# Substitutions in a helical minibinder against a pilus assembly protein

The target was a pilus assembly protein from Alphaproteobacteria, of which this sequence may represent only one domain.

Target sequence: MKRLLRNFLVDTSAATSFETVIIFPLFTWAWIGTFSFFDAYRVYNTSIKSTYAIADLISRQTSTVYGYDVEGMAEMLEMMIRDTTGVEMRVTQILRDTEGDYRVDWSHGTGSQAQLYTSNLSEFEDRLPDMANGERVVLVESFVVYEPAFSYGITDLEFENFTVTRPRYAGQVPYDDDMTPPTS

The starting design was a 67-residue minibinder with two helices.

Starting sequence: HHHKSKREKLLELLEEYDETIIEIHKEGYEALKSGEEDGDEIMIRTLSRVARALSKYLRRFAEILAQ

Predicted structure:
Amino acid sequence: MKRLLRNFLVDTSAATSFETVIIFPLFTWAWIGTFSFFDAYRVYNTSIKSTYAIADLISRQTSTVYGYDVEGMAEMLEMMIRDTTGVEMRVTQILRDTEGDYRVDWSHGTGSQAQLYTSNLSEFEDRLPDMANGERVVLVESFVVYEPAFSYGITDLEFENFTVTRPRYAGQVPYDDDMTPPTS
Amino acid sequence: HHHKSKREKLLELLEEYDETIIEIHKEGYEALKSGEEDGDEIMIRTLSRVARALSKYLRRFAEILAQ
């Protein structure tokens, strides 16, 4: 192996040396593209795991979650993933009422994500867990835009993550749409 | 009549190599975008394809350079 590589590098005429020198940067360029792919893979996996972490955090809330808290969670998600072009979230609490129908208790979308209404829930019913009448779940969606440094003409990747969690303590997560955070 | 020079063979091989690497990466990005597979499986498959392509093309470059 080492002797073959040495012969390959040394066994040159002037014309062959020139052609060998051109080949080496292209080889290096391909590995740079592979490292760019590693970063996309990292964002893909980290966005999934970070969305689950945020959903778990929301599920443990016993005090009111405000609109500004959801905005802060989207910022925290972006920090947890790192090196993204943009991160948006939508958090929705869904109730199965006493008659067995699904309703939206509240929904908050950040950035360009519109909140959900009860009329939207038909899209999600097949993906919701089994719910007893009177039970609530929290649907957490994340929308991660990633631009690879070296993308071969693929300009943006959009990763959408979806998870459903149950409120752990109070049976629901209280919400208020106030967007004004406390002065810290 | 017309016989390809060593230079022409190397340039054609470089183009074929570049297209192969681009396709492997594009397919990897498309698999990530679809979200239907485990990310670790996509990464391992893509790395394996890059490694095999590099092995193939290093051998073919060496063959041309030895002519």

The site was largely hydrophobic. It ran along a helical stretch of the target, from around E19 past L26, W29 and F37 to Y44, and took in the loop and strand residues between P148 and F159. All structures and binding outcomes described here came from computational prediction, not from measurement.

## L32Q + E37Q + T46V

The binder's L32, in the first helix, lay against target F37, A40, Y41 and Y44. Its loop residue E37 made a backbone hydrogen bond to target Y44, and T46, in the second helix, touched target F37.

This variant came out far behind the starting design in the prediction and could not be placed reliably on the target. A polar glutamine among the aromatic rings around position 32 was a plausible cause, although the other substitutions may have contributed.

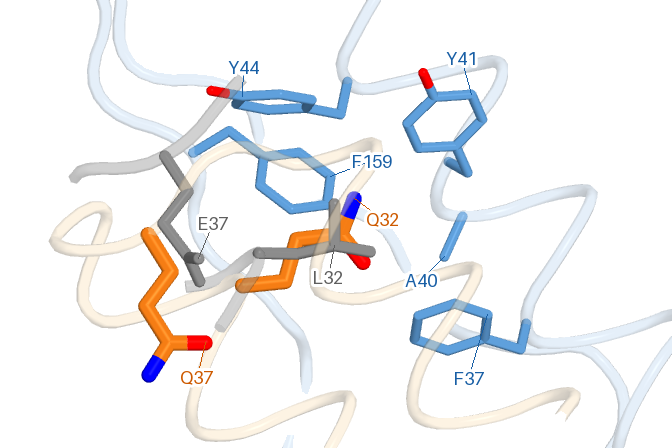
L32Q and E37Q near target F37, A40, Y41 and Y44, with old side chains in gray, new ones in orange and target residues in blue. The close-ups each come from a single predicted structure, whose polar contacts are dashed; the description keeps to bonds found in a majority of the models.

## Y17F + Y29H

In the binder's first helix, Y17 only grazed target L26, F27 and A30. Y29 was much more involved, packing against target F37, A40, P148, I154 and L157 and hydrogen bonding to S36 and the backbone of F37 and F150.

The prediction put this pair behind the starting design, with no dependable binding arrangement. Histidine, smaller and more polar than tyrosine, may have filled that hydrophobic pocket poorly, but its effect could not be separated from that of Y17F.

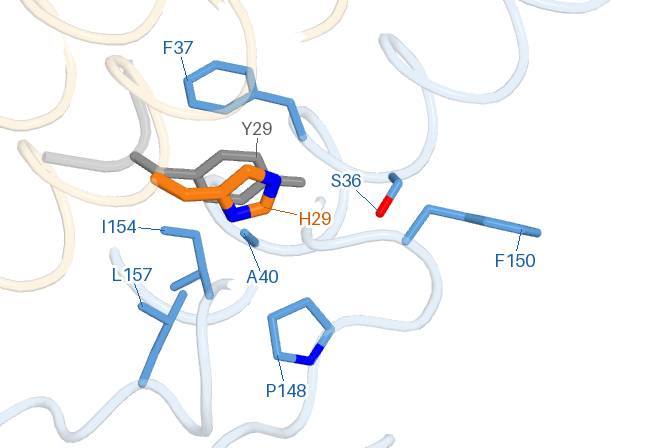
Y29H with target S36, F37, A40, P148, F150, I154 and L157.

## I22L

I22, midway along the binder's first helix, rested on the target's loop residue Y152.

With leucine there, the design came out behind in the prediction. The new side chain still touched Y152, and binder F61 even gained contact with target F27, so the contacts did not explain the loss.

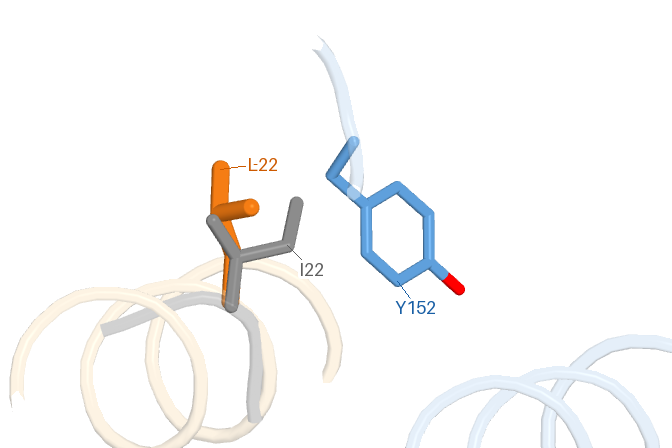
I22L beside target Y152.

## H25I

One turn further along, the binder's H25 packed against target G33, T34 and Y152, hydrogen bonding to the last two.

This variant also fell behind the starting design, and the prediction found no convincing placement for it. Isoleucine could not have kept those hydrogen bonds, but it remained unclear whether the trouble lay there or in its fit among the neighboring side chains.

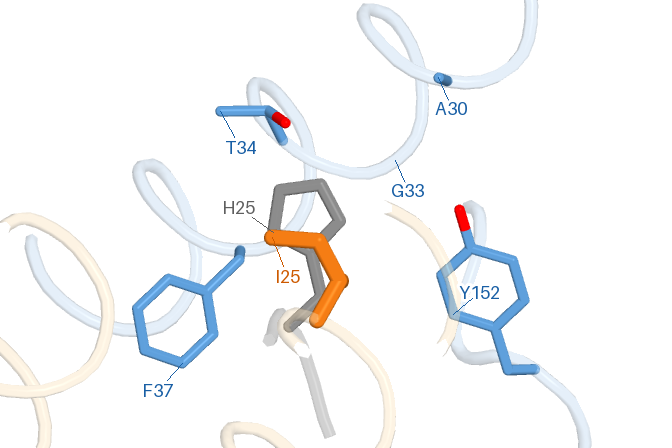
H25I with target A30, G33, T34, F37 and Y152.

## I22A + H25F

These substitutions changed both of those binder positions: I22 on target Y152, and H25 between target G33, T34 and Y152.

Together they came out ahead in the prediction and gave the best design so far. A22 still touched Y152, while F25 kept the histidine's packing partners and added target F37. Elsewhere, binder L47 reached target T34 and binder D18 hydrogen bonded to target W29. Extra hydrophobic packing may have outweighed the histidine's lost hydrogen bonds, with alanine perhaps making room, though neither substitution was tested alone.

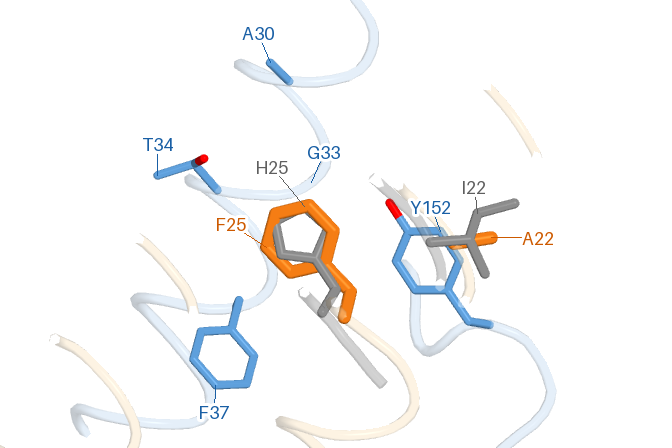
H25F and I22A with target A30, G33, T34, F37 and Y152.

## Y17F + D40Y

In the best design so far, binder Y17 lay against target L26 and W29 and hydrogen bonded to the L26 backbone. D40, early in the binder's second helix, hydrogen bonded to target Y41 and N45.

The variant finished behind in the prediction. F17 kept only its packing on L26, and the binder's new Y40 scarcely reached target Y41. Both positions had given up hydrogen bonds without gaining packing, which probably accounted for the loss.

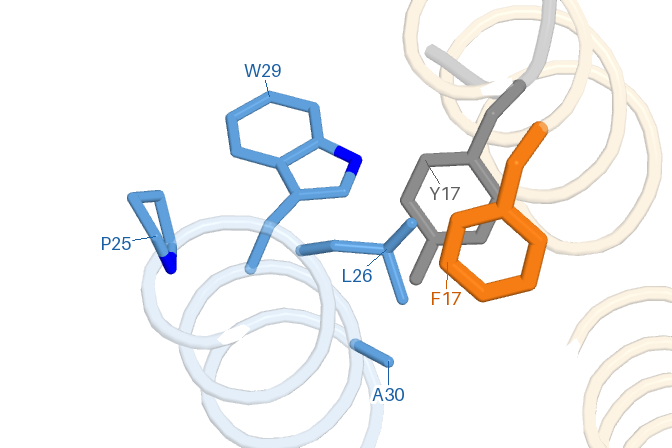
Y17F with target P25, L26, W29 and A30.

## A22F + F25H

The binder's A22 touched target Y152, and its F25 packed against target G33, T34, F37 and Y152.

In the prediction, this combination trailed the best design so far. F22 lay on Y152 and the restored histidine recovered its hydrogen bonds to T34 and Y152. However, position 25 no longer reached F37, and binder L47 lost target T34. The polar bonds apparently did not compensate for the lost packing, or the bulk at position 22 was unwelcome.

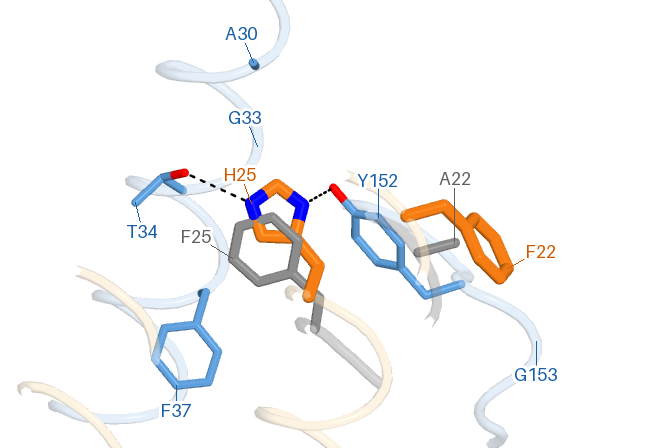
F25H and A22F with target A30, G33, T34, F37, Y152 and G153.

## K33E

K33, near the end of the binder's first helix, leaned on L157 in the target's strand.

Reversing its charge left the prediction about level, and the substitution was not kept. E33 retained L157, packed against target E158 and hydrogen bonded to that residue's backbone. Losses elsewhere may have offset this, including binder L32's contact with target F159 and binder D40's hydrogen bond to target N45.

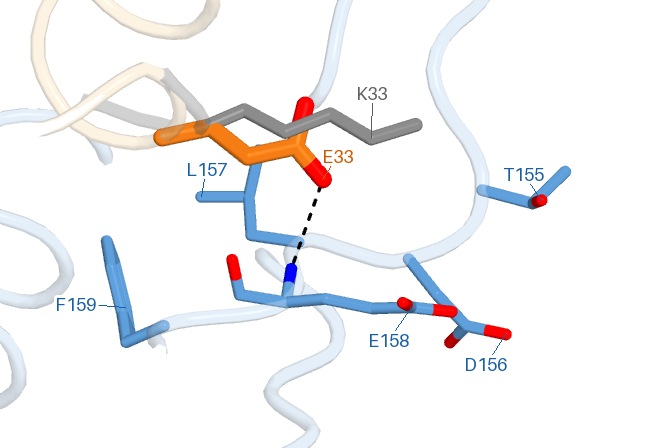
K33E alongside target T155, D156, L157, E158 and F159.

## M43L

M43, in the binder's second helix, sat against an aromatic cluster of target F37, F38 and Y41.

Leucine came out ahead in the prediction, making this the best design so far. It touched the same rings, while binder I42 gained contact with target F37 and binder L14 with target L26. Being less flexible than methionine, leucine may have fitted the cluster at a smaller cost in conformational freedom.

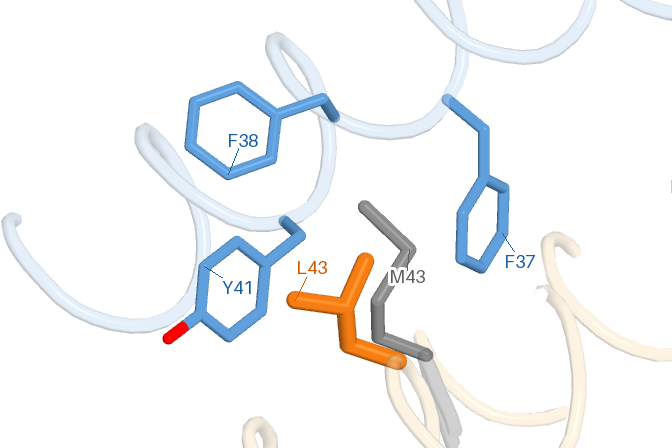
M43L against target F37, F38 and Y41.

## L32Q + D40F

Binder L32 now contacted target F37, A40, Y41, Y44 and F159, while binder D40 hydrogen bonded to target Y41 and N45.

The prediction left this variant far behind, without a trustworthy position on the target. L32Q had now appeared in two large losses with different partners, suggesting that this pocket needed a hydrophobic side chain. Removing the aspartate's hydrogen bonds may have added to the damage.

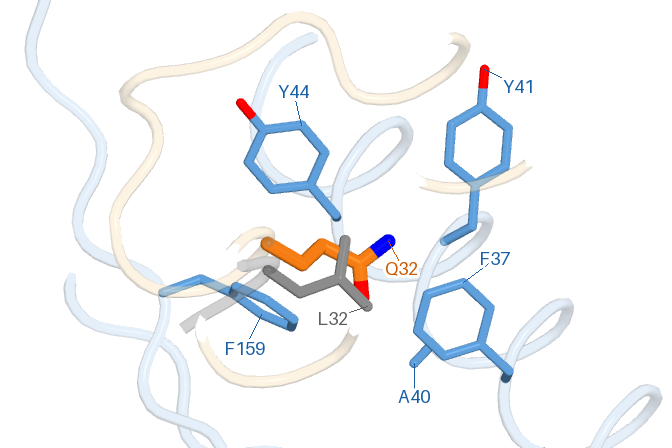
L32Q among target F37, A40, Y41, Y44 and F159.

## A22I + L58K + L65S

Binder A22 touched target Y152. Toward the end of the binder's second helix, L58 packed against target L26 and F27, and L65 against target E19.

These substitutions came out behind in the prediction. I22 and S65 kept their predecessors' partners, but K58 only brushed F27. A charged residue probably suited that hydrophobic patch poorly, although renewed bulk at position 22 or the smaller serine could also have mattered.

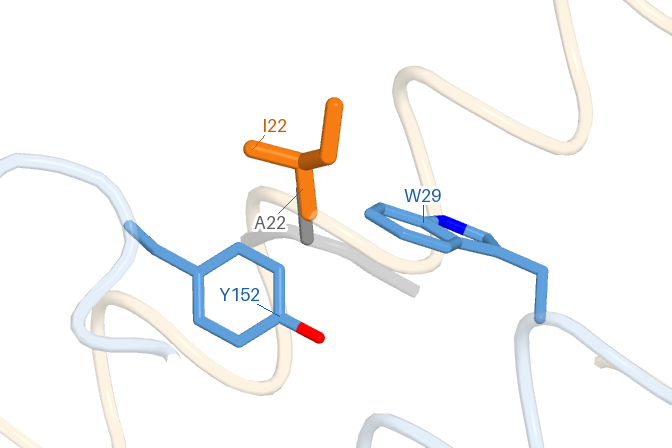
A22I near target W29 and Y152.

## D18R + K33E

Both charge reversals lay in the binder's first helix, where D18 packed against target W29 and K33 against target L157.

The pair moved ahead in the prediction and became the best design so far. R18 stayed on W29, and E33 again added packing and a hydrogen bond to the backbone of target E158. Binder L10 and L11 gained target I22, and binder L14 gained target P25, though binder Y29 lost its hydrogen bonds to the backbone of target S36 and F37.

Arginine can lie favorably against a tryptophan ring, which may have helped. Since K33E alone had been neutral in an earlier background, the gain probably came from D18R or the combination.

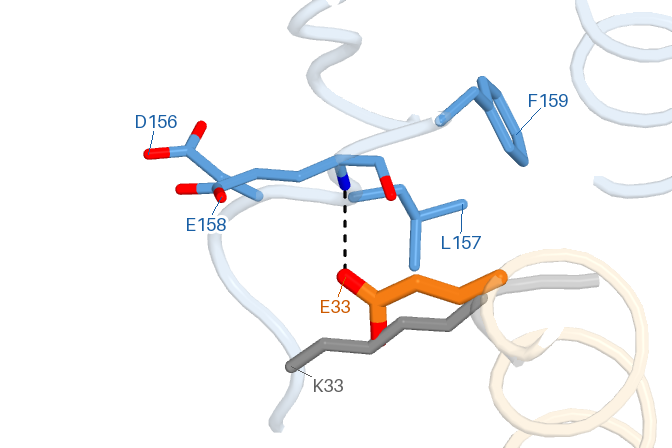
K33E with target D156, L157, E158 and F159.

## Y57D

Y57, in the binder's second helix, made only glancing contact with target L26.

Aspartate came out roughly even in the prediction and was not carried forward. Its contact with L26 was just as marginal, suggesting that the tyrosine ring had contributed little. Binder L11 lost target I22 and binder L58 lost target L26, without evident cost.

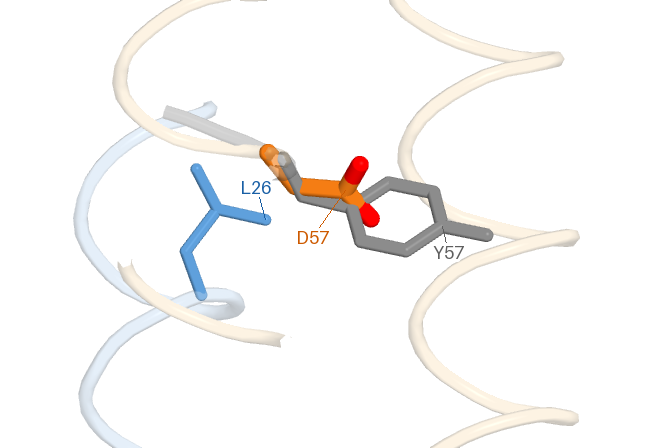
Y57D near target L26.

## F25V + Y57R + F61V

These substitutions replaced three of the binder's aromatic residues. F25 packed against target G33, T34, F37 and Y152, Y57 skimmed target L26, and F61 lay on target I22 and L26.

The variant came out ahead in the prediction, taking over as the best design so far. V25 lost T34 but kept the rest, R57 packed properly against L26, and V61 made only light contacts. Binder Y29 regained target Y152, binder L32 regained target F159, and binder E30 reached target I154. Smaller side chains may have let the helices settle differently, but no single substitution could be credited.

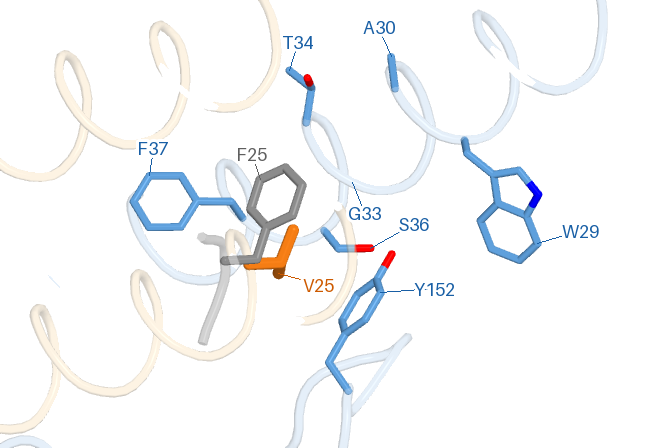
F25V with target W29, A30, G33, T34, S36, F37 and Y152.

## Y29F

Binder Y29 sat among target F37, A40, P148, S151, Y152, I154 and L157, hydrogen bonding to the F150 backbone.

Removing its hydroxyl made little difference in the prediction, and tyrosine was retained. F29 lost the hydrogen bond but kept nearly all the packing, exchanging target S151 for S36. The ring therefore appeared to matter more than the hydroxyl.

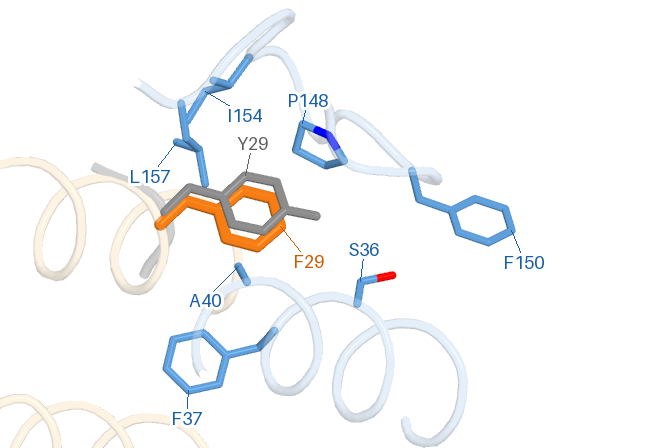
Y29F with target S36, F37, A40, P148, F150, I154 and L157.

## The final design

The best design overall carried D18R + I22A + H25V + K33E + M43L + Y57R + F61V. It came out far ahead of the start in the prediction, with a confidently modelled interface.

Final sequence: HHHKSKREKLLELLEEYRETIAEIVKEGYEALESGEEDGDEILIRTLSRVARALSKRLRRVAEILAQ

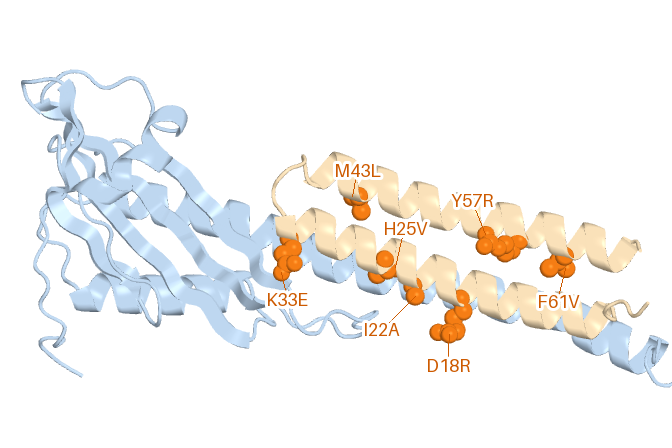
The whole final complex, with the target in pale blue, the binder in pale orange and side chains that differ from the start as orange spheres.

## What this target wants from a binder

The predictions favored hydrophobic packing around target F37. At binder position 29, that meant tyrosine or phenylalanine reaching into the pocket formed with target P148, I154 and L157. They favored leucine at binder positions 32 and 43, against the target's neighboring aromatic rings. Alanine at 22 worked alongside phenylalanine or valine at 25, although isoleucine at 25 did poorly while 22 was still isoleucine.

Further along the site, the best design kept binder L14, L54 and L58 against target L26, along with hydrogen bonds from binder Y17 and D40. It placed R18 on target W29 and E33 at the target's strand. Binder position 57 tolerated either charge, and 61 did not need a ring.

The predictions argued against polar replacements at binder positions 29, 32 and 58, larger residues at 22, and giving up the hydrogen bonding groups at 17 and 40. Most of those warnings came from combined substitutions, so they were less certain for any one position.